Substitutions in a nanobody designed against a Streptomyces carrier domain-containing protein

The target is a carrier domain-containing protein from an unclassified Streptomyces.

Target sequence: MTCESPVTSALTTVLTEKFEVDPAAVHPDATLESLDLDSLALAELALALQEELGVKVEESEATKHTTVAGLTAALSAKCAAAGAR

Starting nanobody, numbered sequentially along the chain: EVQLVESGGRLVRTGGSLRLSCAASGYTSSLGVIGWFRQAPGKEREVVAAILGLTGFPWYADSVKGRFTISRDNAKNTVYLQMNSLKPEDTAVYYCARFAFGYDDYFLAESYAYWGQGTQVTVSS

Structure prediction before any mutation:
């Protein structure tokens, strides 16, 4: 079982609905900086994702240089581990 | 403060179906990750199922896979547990709880907070 699909959906929903990011701009290679997210917005993004997924989102995982794909992979790994037995 | 309330527990026959609800009162933000747990007389509280916040991705205990379905309606801020093919061993008080932020195991009761009061499910033979 993988968490990639639900993590991708959660990230896209949070970016487009809470941060009003243009859905067309949300592609795998986009950096968080390219989505016009400043340092405060990045902290708020991490907290919103933590609320929706439950798992801890570290500052180092959601930096301005992090890509949408990179964040998805990091969170998918954590989510899968939390659901593994 | 979030207060979770379970409802829907009742007596049903073996093979029957029942749906439980878990709702928050006075609460406008997302429920986040919700788990259903159960406790039979003389036994420890055990995980039944858990569900992710926005997307509703589910996990199930092996004992209920294929019989129970967890789902959510975010517009109503409510999580459901559909229980089919019920067996006498499913008899228990069922509880819902919210996953505490920053924990890392969806199946551990210790990772959850804001427990409801419970709803009794009794499955007769």
């Amino acid at each position: 079982m993988t968490c990639e699909s639900p993590v991708t959906s959660a990230l896209t929903t949070v970016l487009t609905e809470k941060f009003e990011v243009d859905p067309a701009a949300v592609h795998p290679d986009a950096t968080l900086e390219s989505l016009d997210l400043d340092s405060l917005a990045l902290a708020e993004l991490a907290l919103a994702l933590q609320e929706e997924l439950g798992v801890k989102v570290e500052e180092s995982e959601a930096t301005k240089h992090t890509t949408v794909a990179g964040l998805t992979a990091a969170l998918s790994a954590k989510c899968a581990a939390a659901g593994a037995r | 403060e979030v207060q979770l309330v379970e409802s829907g527990g009742r007596l049903v026959r073996t093979g029957g179906s029942l749906r439980l609800s878990c709702a928050a009162s006075g609460y406008t933000s997302s429920l986040g990750v919700i788990g259903w747990f159960r406790q039979a007389p003389g036994k420890e509280r055990e995980v039944v199922a858990a569900i992710l916040g926005l997307t509703g991705f589910p996990w199930y205990a092996d004992s209920v896979k294929g019989r129970f379905t967890i789902s959510r309606d975010n517009a109503k801020n409510t999580v459901y547990l559909q229980m089919n093919s019920l067996k006498p061993e499913d008899t228990a008080v069922y509880y819902c709880a919210r996953f505490a932020f920053g924990y890392d195991d969806y199946f551990l009761a210790e990772s959850y907070a804001y427990w409801g009061q419970g709803t009794q499910v009794t499955v007769s033979s």

All structures and binding effects described here are computed, and experiments would be needed to confirm them.

The first design has glutamine in place of binder Phe99, a CDR3 residue that rests against Gly54 in a target loop. With this substitution, the target is predicted to be engaged far worse than by the starting nanobody, which remains the running best. No reliable bound arrangement emerges. A glycine leaves the target backbone exposed, and a flat ring probably covers it better than a flexible, polar side chain does.

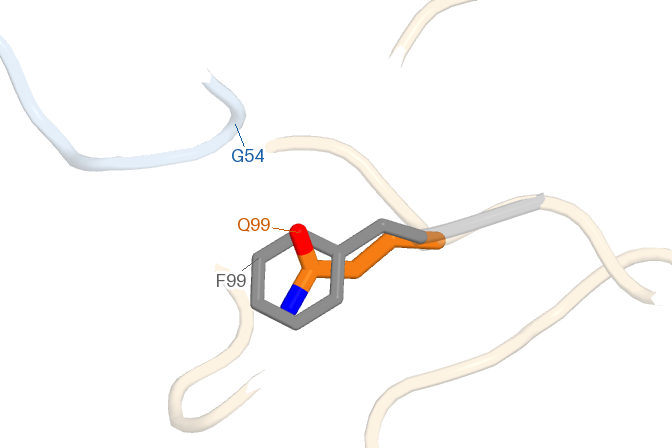
Glutamine in place of Phe99, laid onto the earlier pose near target Gly54, with the old side chain gray, the new one orange and the target blue. Each close-up shows one of several predicted models, with close polar atoms joined by dashes; a bond that most other predictions lack is treated as absent in the text.

The next design has proline in place of Phe101, which lies in CDR3 against the target's helical Gln50 and Glu51. The predicted outcome is a gain in binding, and this design becomes the running best. Proline keeps the contact with Gln50 but not Glu51, and binder Leu52 loses touch with target Pro6. The contacts do not explain the gain, although proline may hold the loop in a favorable shape.

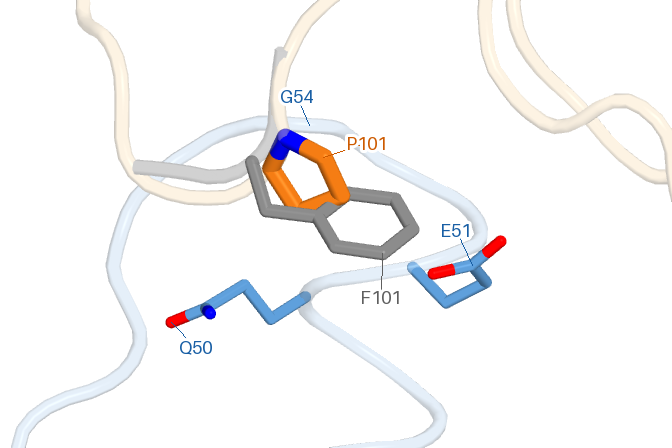
Proline in place of Phe101, with target Gln50, Glu51 and Gly54.

Arginine is then tried in place of the new Pro101, which touches target Gln50. In the prediction, this variant seems to bind far less strongly than the running best, so proline stays. The nanobody cannot be placed with confidence. Although target Glu51 offers an opposite charge nearby, a long, flexible arginine may fit this helix less well than either the proline or the phenylalanine ring.

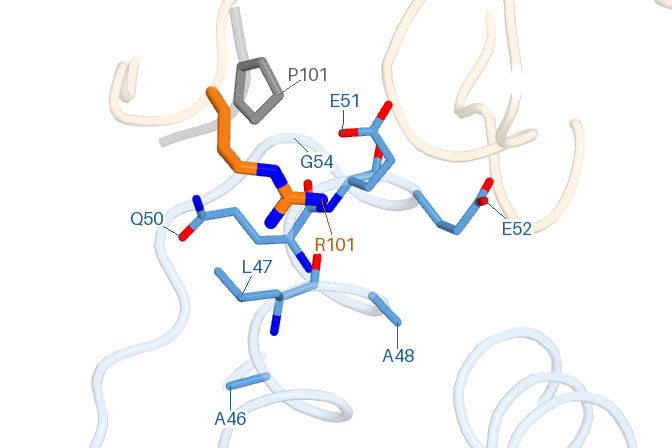
Arginine in place of Pro101, laid onto the earlier pose, with target residues including Gln50, Glu51 and Gly54.

Another design has arginine in place of binder Leu54. This CDR2 leucine nestles against target Ala10, Thr13 and Glu52, and its backbone hydrogen-bonds to that glutamate. The substitution yields a binder expected to grip the target far less firmly than the running best, and it is discarded. No dependable complex is obtained. The helical surface here probably suits a compact hydrophobic group, whereas a charged one would be costly to bury.

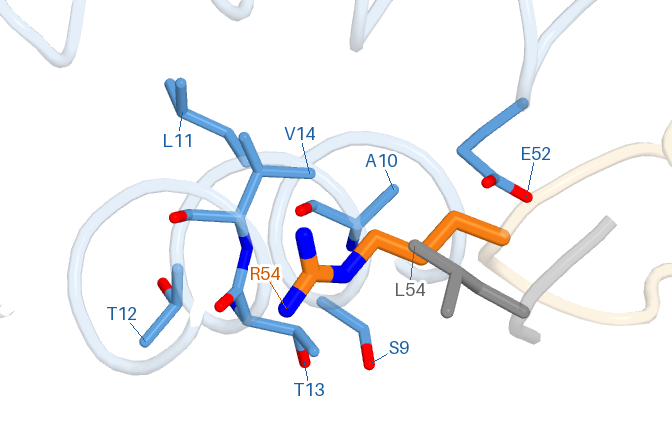
Arginine in place of Leu54, laid onto the earlier pose, with target residues including Ala10, Thr13 and Glu52.

Lysine in place of Ser30 is combined with arginine in place of Asp105. The CDR1 serine hydrogen-bonds to target Glu52, and the CDR3 aspartate lies against target Arg85 in a salt bridge. The computed consequence for complex formation is a large loss, and neither substitution is kept. The binding mode becomes uncertain. Arginine could repel Arg85 and lysine may be too long to reproduce the serine's bond, but the two effects cannot be separated.

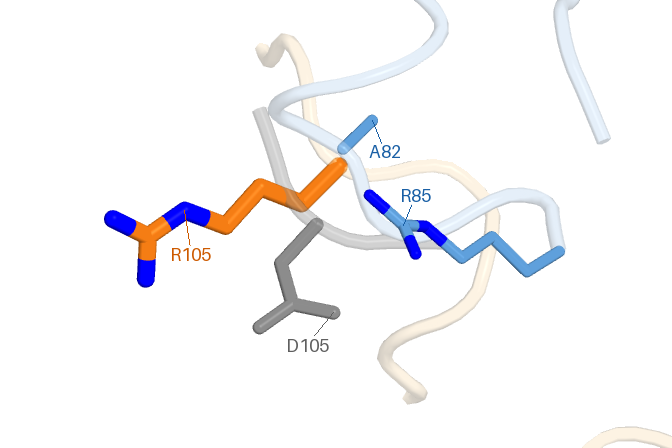
Arginine in place of Asp105, with target Ala82 and Arg85.

The following design has glycine in place of Ser30, the partner of target Glu52, and leucine in place of Phe57, which leans on target Pro6 from CDR2. With both present, the target is predicted to be engaged far worse than by the running best, which stands. No convincing pose is found. Glycine lacks the serine hydroxyl and leucine lacks an aromatic face to lay against proline, so either could be responsible.

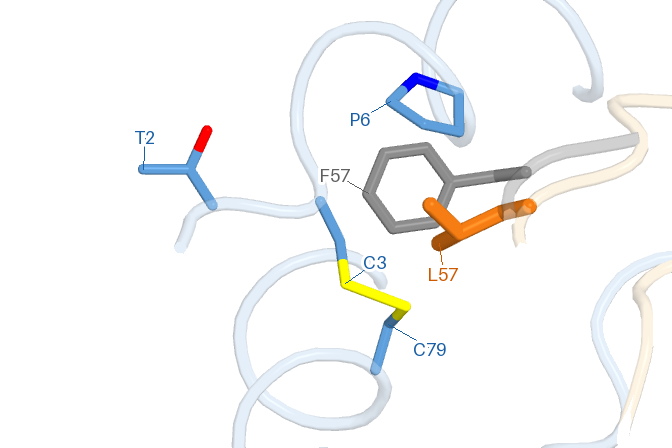
Leucine in place of Phe57, with target Thr2, Cys3, Pro6 and Cys79.

In CDR3, phenylalanine in place of Tyr103 is paired with proline in place of Tyr106. Tyr103 only grazes target Gly54, Val55 and Lys56. Tyr106 sits against target Ala82 and Gly83, bonding through its hydroxyl to the backbone of target Leu53 and through its own backbone to that of Ala82. The modelled outcome is a large loss of binding, and the pair is dropped. The complex is poorly defined. Proline, which has neither a hydroxyl nor a backbone amide hydrogen, is the likelier cause, though it is not tested alone.

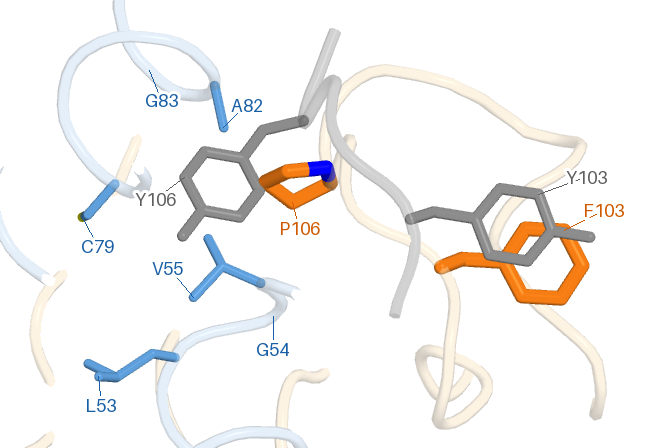
Proline in place of Tyr106 and phenylalanine in place of Tyr103, with target Leu53, Gly54, Val55, Cys79, Ala82 and Gly83.

A single substitution puts phenylalanine in place of Tyr106, keeping the ring but removing the hydroxyl that reaches the backbone of target Leu53. By computation, this variant appears to bind far less strongly than the running best, and tyrosine is retained. No trustworthy placement results. Since only the hydroxyl differs, its hydrogen bond probably helps anchor CDR3.

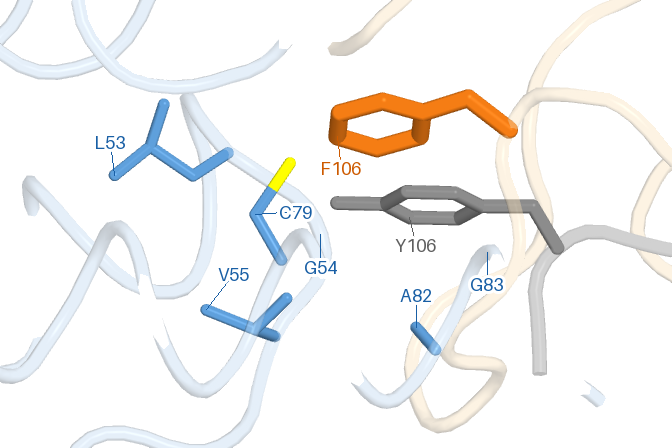
Phenylalanine in place of Tyr106, with target Leu53, Gly54, Val55, Cys79, Ala82 and Gly83.

Lysine in place of Ser30 is next combined with aspartate in place of Gly102. The serine bonds to target Glu52, while the CDR3 glycine pairs backbone to backbone with target Gly54. These substitutions yield a binder predicted to hold the target far less firmly than the running best, and both are set aside. Its position on the target is unresolved. A side chain at 102 may obstruct the close approach of the backbones, but the lysine also appeared in an earlier unfavorable pair and could account for the loss.

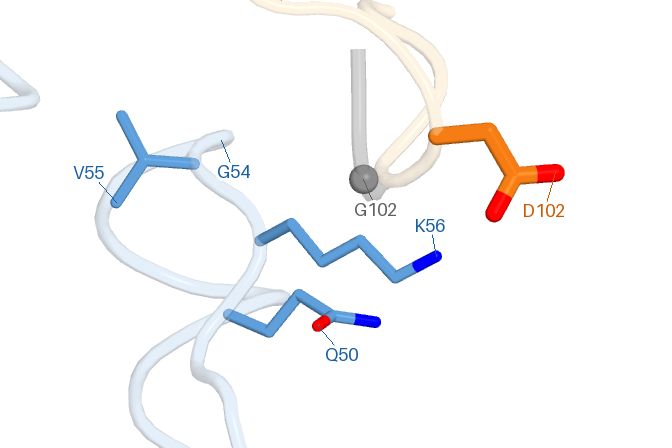
Aspartate in place of Gly102, with target Gln50, Gly54, Val55 and Lys56.

Asparagine in place of Asp105 neutralizes the side chain that forms a salt bridge with target Arg85. The computed consequence for complex formation is no real difference, and the running best keeps its aspartate. Asparagine gives up the bridge and merely brushes target Ala82. This charge pair seems to contribute little, perhaps because water competes for it.

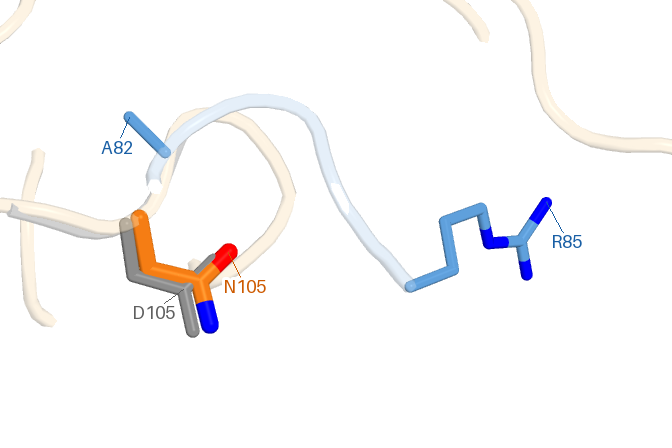
Asparagine in place of Asp105, with target Ala82 and Arg85.

The next design has aspartate in place of Gly32, a CDR1 residue in faint contact with target Glu51 and Glu52. With aspartate there, modelled engagement of the target is far worse than for the running best, so glycine stays. No clear bound structure is predicted. A negative charge beside the glutamates is probably repelled, and there may be little room for any side chain.

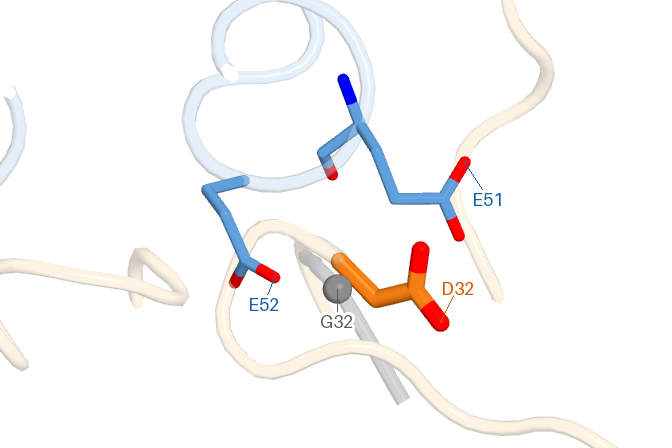
Aspartate in place of Gly32, laid onto the earlier pose, with target Glu51 and Glu52.

Tyrosine in place of Phe99 is tried together with serine in place of Leu108, both in CDR3. The phenylalanine covers target Gly54, while the leucine has no lasting contact with the target. The predicted outcome is a gain in binding, and both substitutions enter the running best. Tyr99 still covers Gly54, and Ser108 stays out of steady contact. Binder Pro101 now reaches target Glu51, and target Arg85 leaves its salt bridge with binder Asp105 and its contact with Phe107 for a salt bridge and backbone hydrogen bond with binder Asp104. Keeping a ring at 99, unlike the earlier glutamine, may preserve the fit while the loop adjusts, but neither substitution can be credited alone.

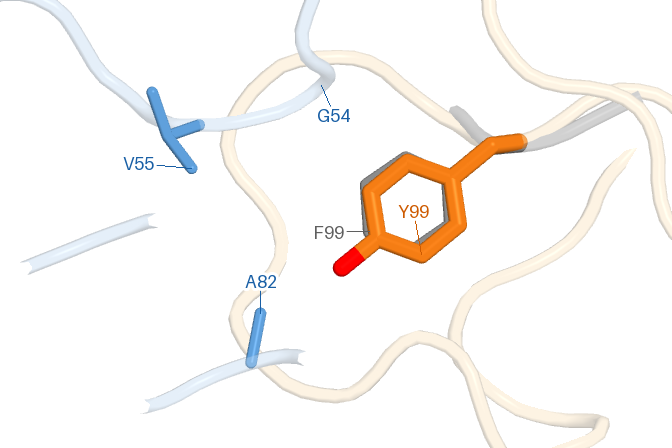
Tyrosine in place of Phe99, with target Gly54, Val55 and Ala82.

Phenylalanine in place of Tyr106 is tried again on this background, where the tyrosine retains its hydrogen bonds to target Leu53 and Ala82 and lies against Cys79, Ala82 and Gly83. The variant is predicted to bind far less strongly than the running best and is not kept. Once more it finds no well-defined position, which supports the inference that the ring needs its hydroxyl.

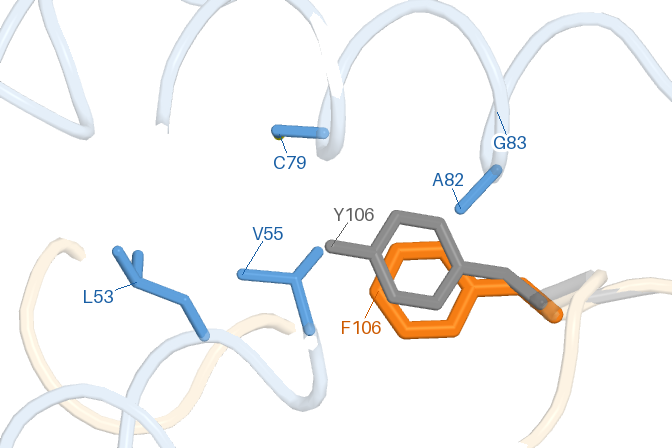
Phenylalanine in place of Tyr106, laid onto the earlier pose, with target Leu53, Val55, Cys79, Ala82 and Gly83.

Another design has leucine in place of binder Gly53 and glycine in place of binder Asp104. Gly53, in CDR2, shares a backbone hydrogen bond with target Glu52, and Asp104 holds target Arg85 through both its charge and its backbone. The pair yields a binder expected to grip far less firmly than the running best, and it is rejected. No credible complex emerges. Leucine may crowd the target helix, while glycine removes a charge and could loosen CDR3, and their shares in the loss are unknown.

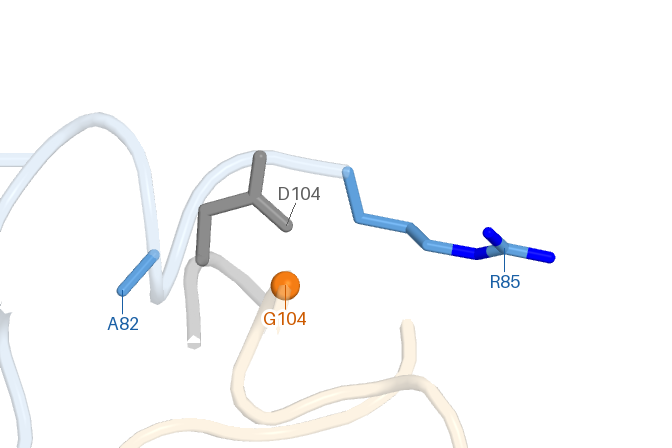
Glycine in place of Asp104, with target Ala82 and Arg85.

Alanine in place of Pro58 alters a CDR2 residue that makes no persistent contact with the target. The computed consequence for complex formation is a large gain, and this design becomes the running best. Alanine makes no steady contact either. Binder Phe107 regains target Arg85, while binder Gly53 and Leu54 lose their backbone hydrogen bonds to target Glu52 and binder Trp59 parts from target Cys3. These changes do not account for the gain. Removing the proline may let the flanking Phe57 and Trp59 settle with less strain.

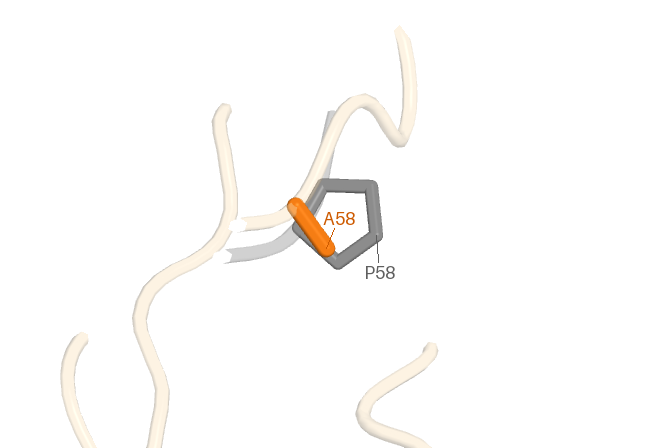
Alanine in place of Pro58, with no target residue close enough to be drawn.

Arginine is then put in place of both Pro101, which touches target Gln50 and Glu51, and Ser108, which has no regular target partner. With both arginines present, the target is predicted to be engaged far worse than by the running best, which is unchanged. Neither arginine finds a stable contact. Binder Gly102 and Tyr103 lose their backbone hydrogen bonds to target Gly54, and binder Tyr106 leaves target Cys79. Given its earlier effect alone, arginine at 101 probably suffices to disturb the loop.

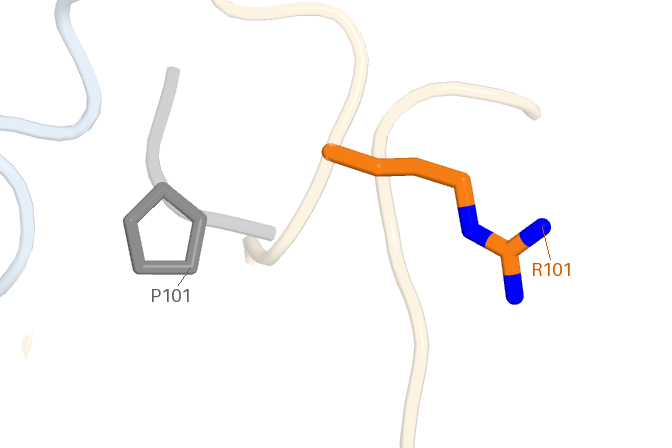
Arginine in place of Pro101, with the old binder laid onto the new pose and no target residue close enough to be drawn.

Asparagine in place of Asp105 is revisited, with the aspartate now only skimming target Ala82 and Arg85. The predicted outcome is no real change in binding, and the substitution is not carried forward. Asparagine rests against Arg85, again suggesting that a negative charge here is dispensable.

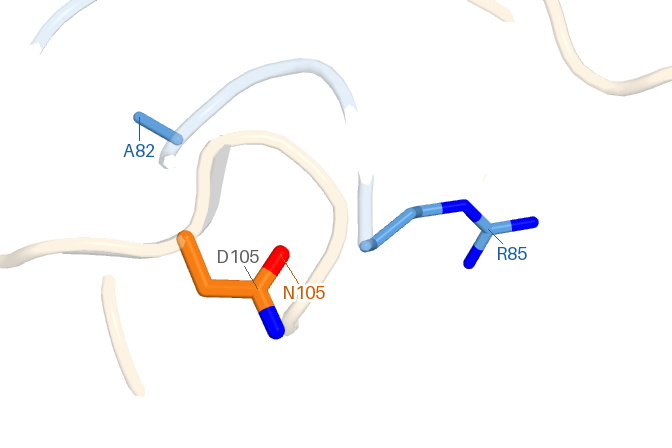
Asparagine in place of Asp105, beside target Ala82 and Arg85.

The best design overall carries alanine in place of Pro58, tyrosine in place of Phe99, proline in place of Phe101 and serine in place of Leu108. It is predicted to bind far better than the starting nanobody, with a confidently modelled interface.

Its sequence is: EVQLVESGGRLVRTGGSLRLSCAASGYTSSLGVIGWFRQAPGKEREVVAAILGLTGFAWYADSVKGRFTISRDNAKNTVYLQMNSLKPEDTAVYYCARYAPGYDDYFSAESYAYWGQGTQVTVSS

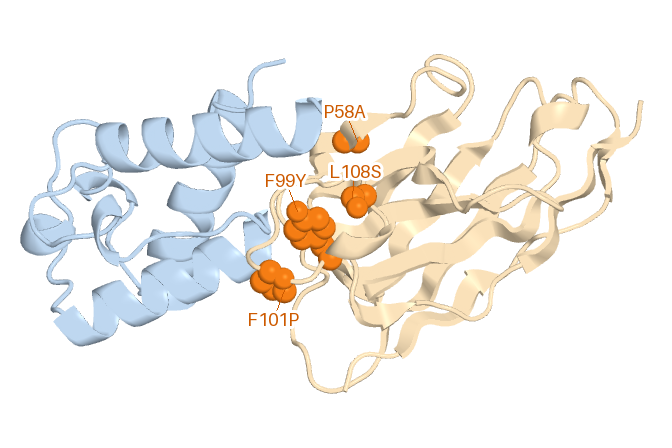
The whole final complex, with the target pale blue, the binder pale orange and the side chains that differ from the start as orange spheres.

The predictions favor a binder whose CDR3 fits closely to the target backbone around Leu53 and Gly54. The clearest preference is for tyrosine at binder position 106, with its hydroxyl bonded to target Leu53 and its ring near target Cys79, Ala82 and Gly83. They also favor an aromatic ring at 99 and proline at 101, ahead of the backbone bonds from binder Gly102 and Tyr103 to target Gly54. In CDR2 they prefer hydrophobic leucine at 54 against the target helices, and alanine over proline at 58. Binder Ser30, Gly53, Phe57, Gly102 and Asp104 are reasonable to keep, though each was changed only in a pair, and the salt bridge from binder Arg98 to target Glu51 is present but untested. Position 105 accepts aspartate or asparagine. The predictions argue against arginine at binder position 54 or 101, glutamine at 99, aspartate at 32 beside the target's glutamates, and removal of the hydroxyl at 106.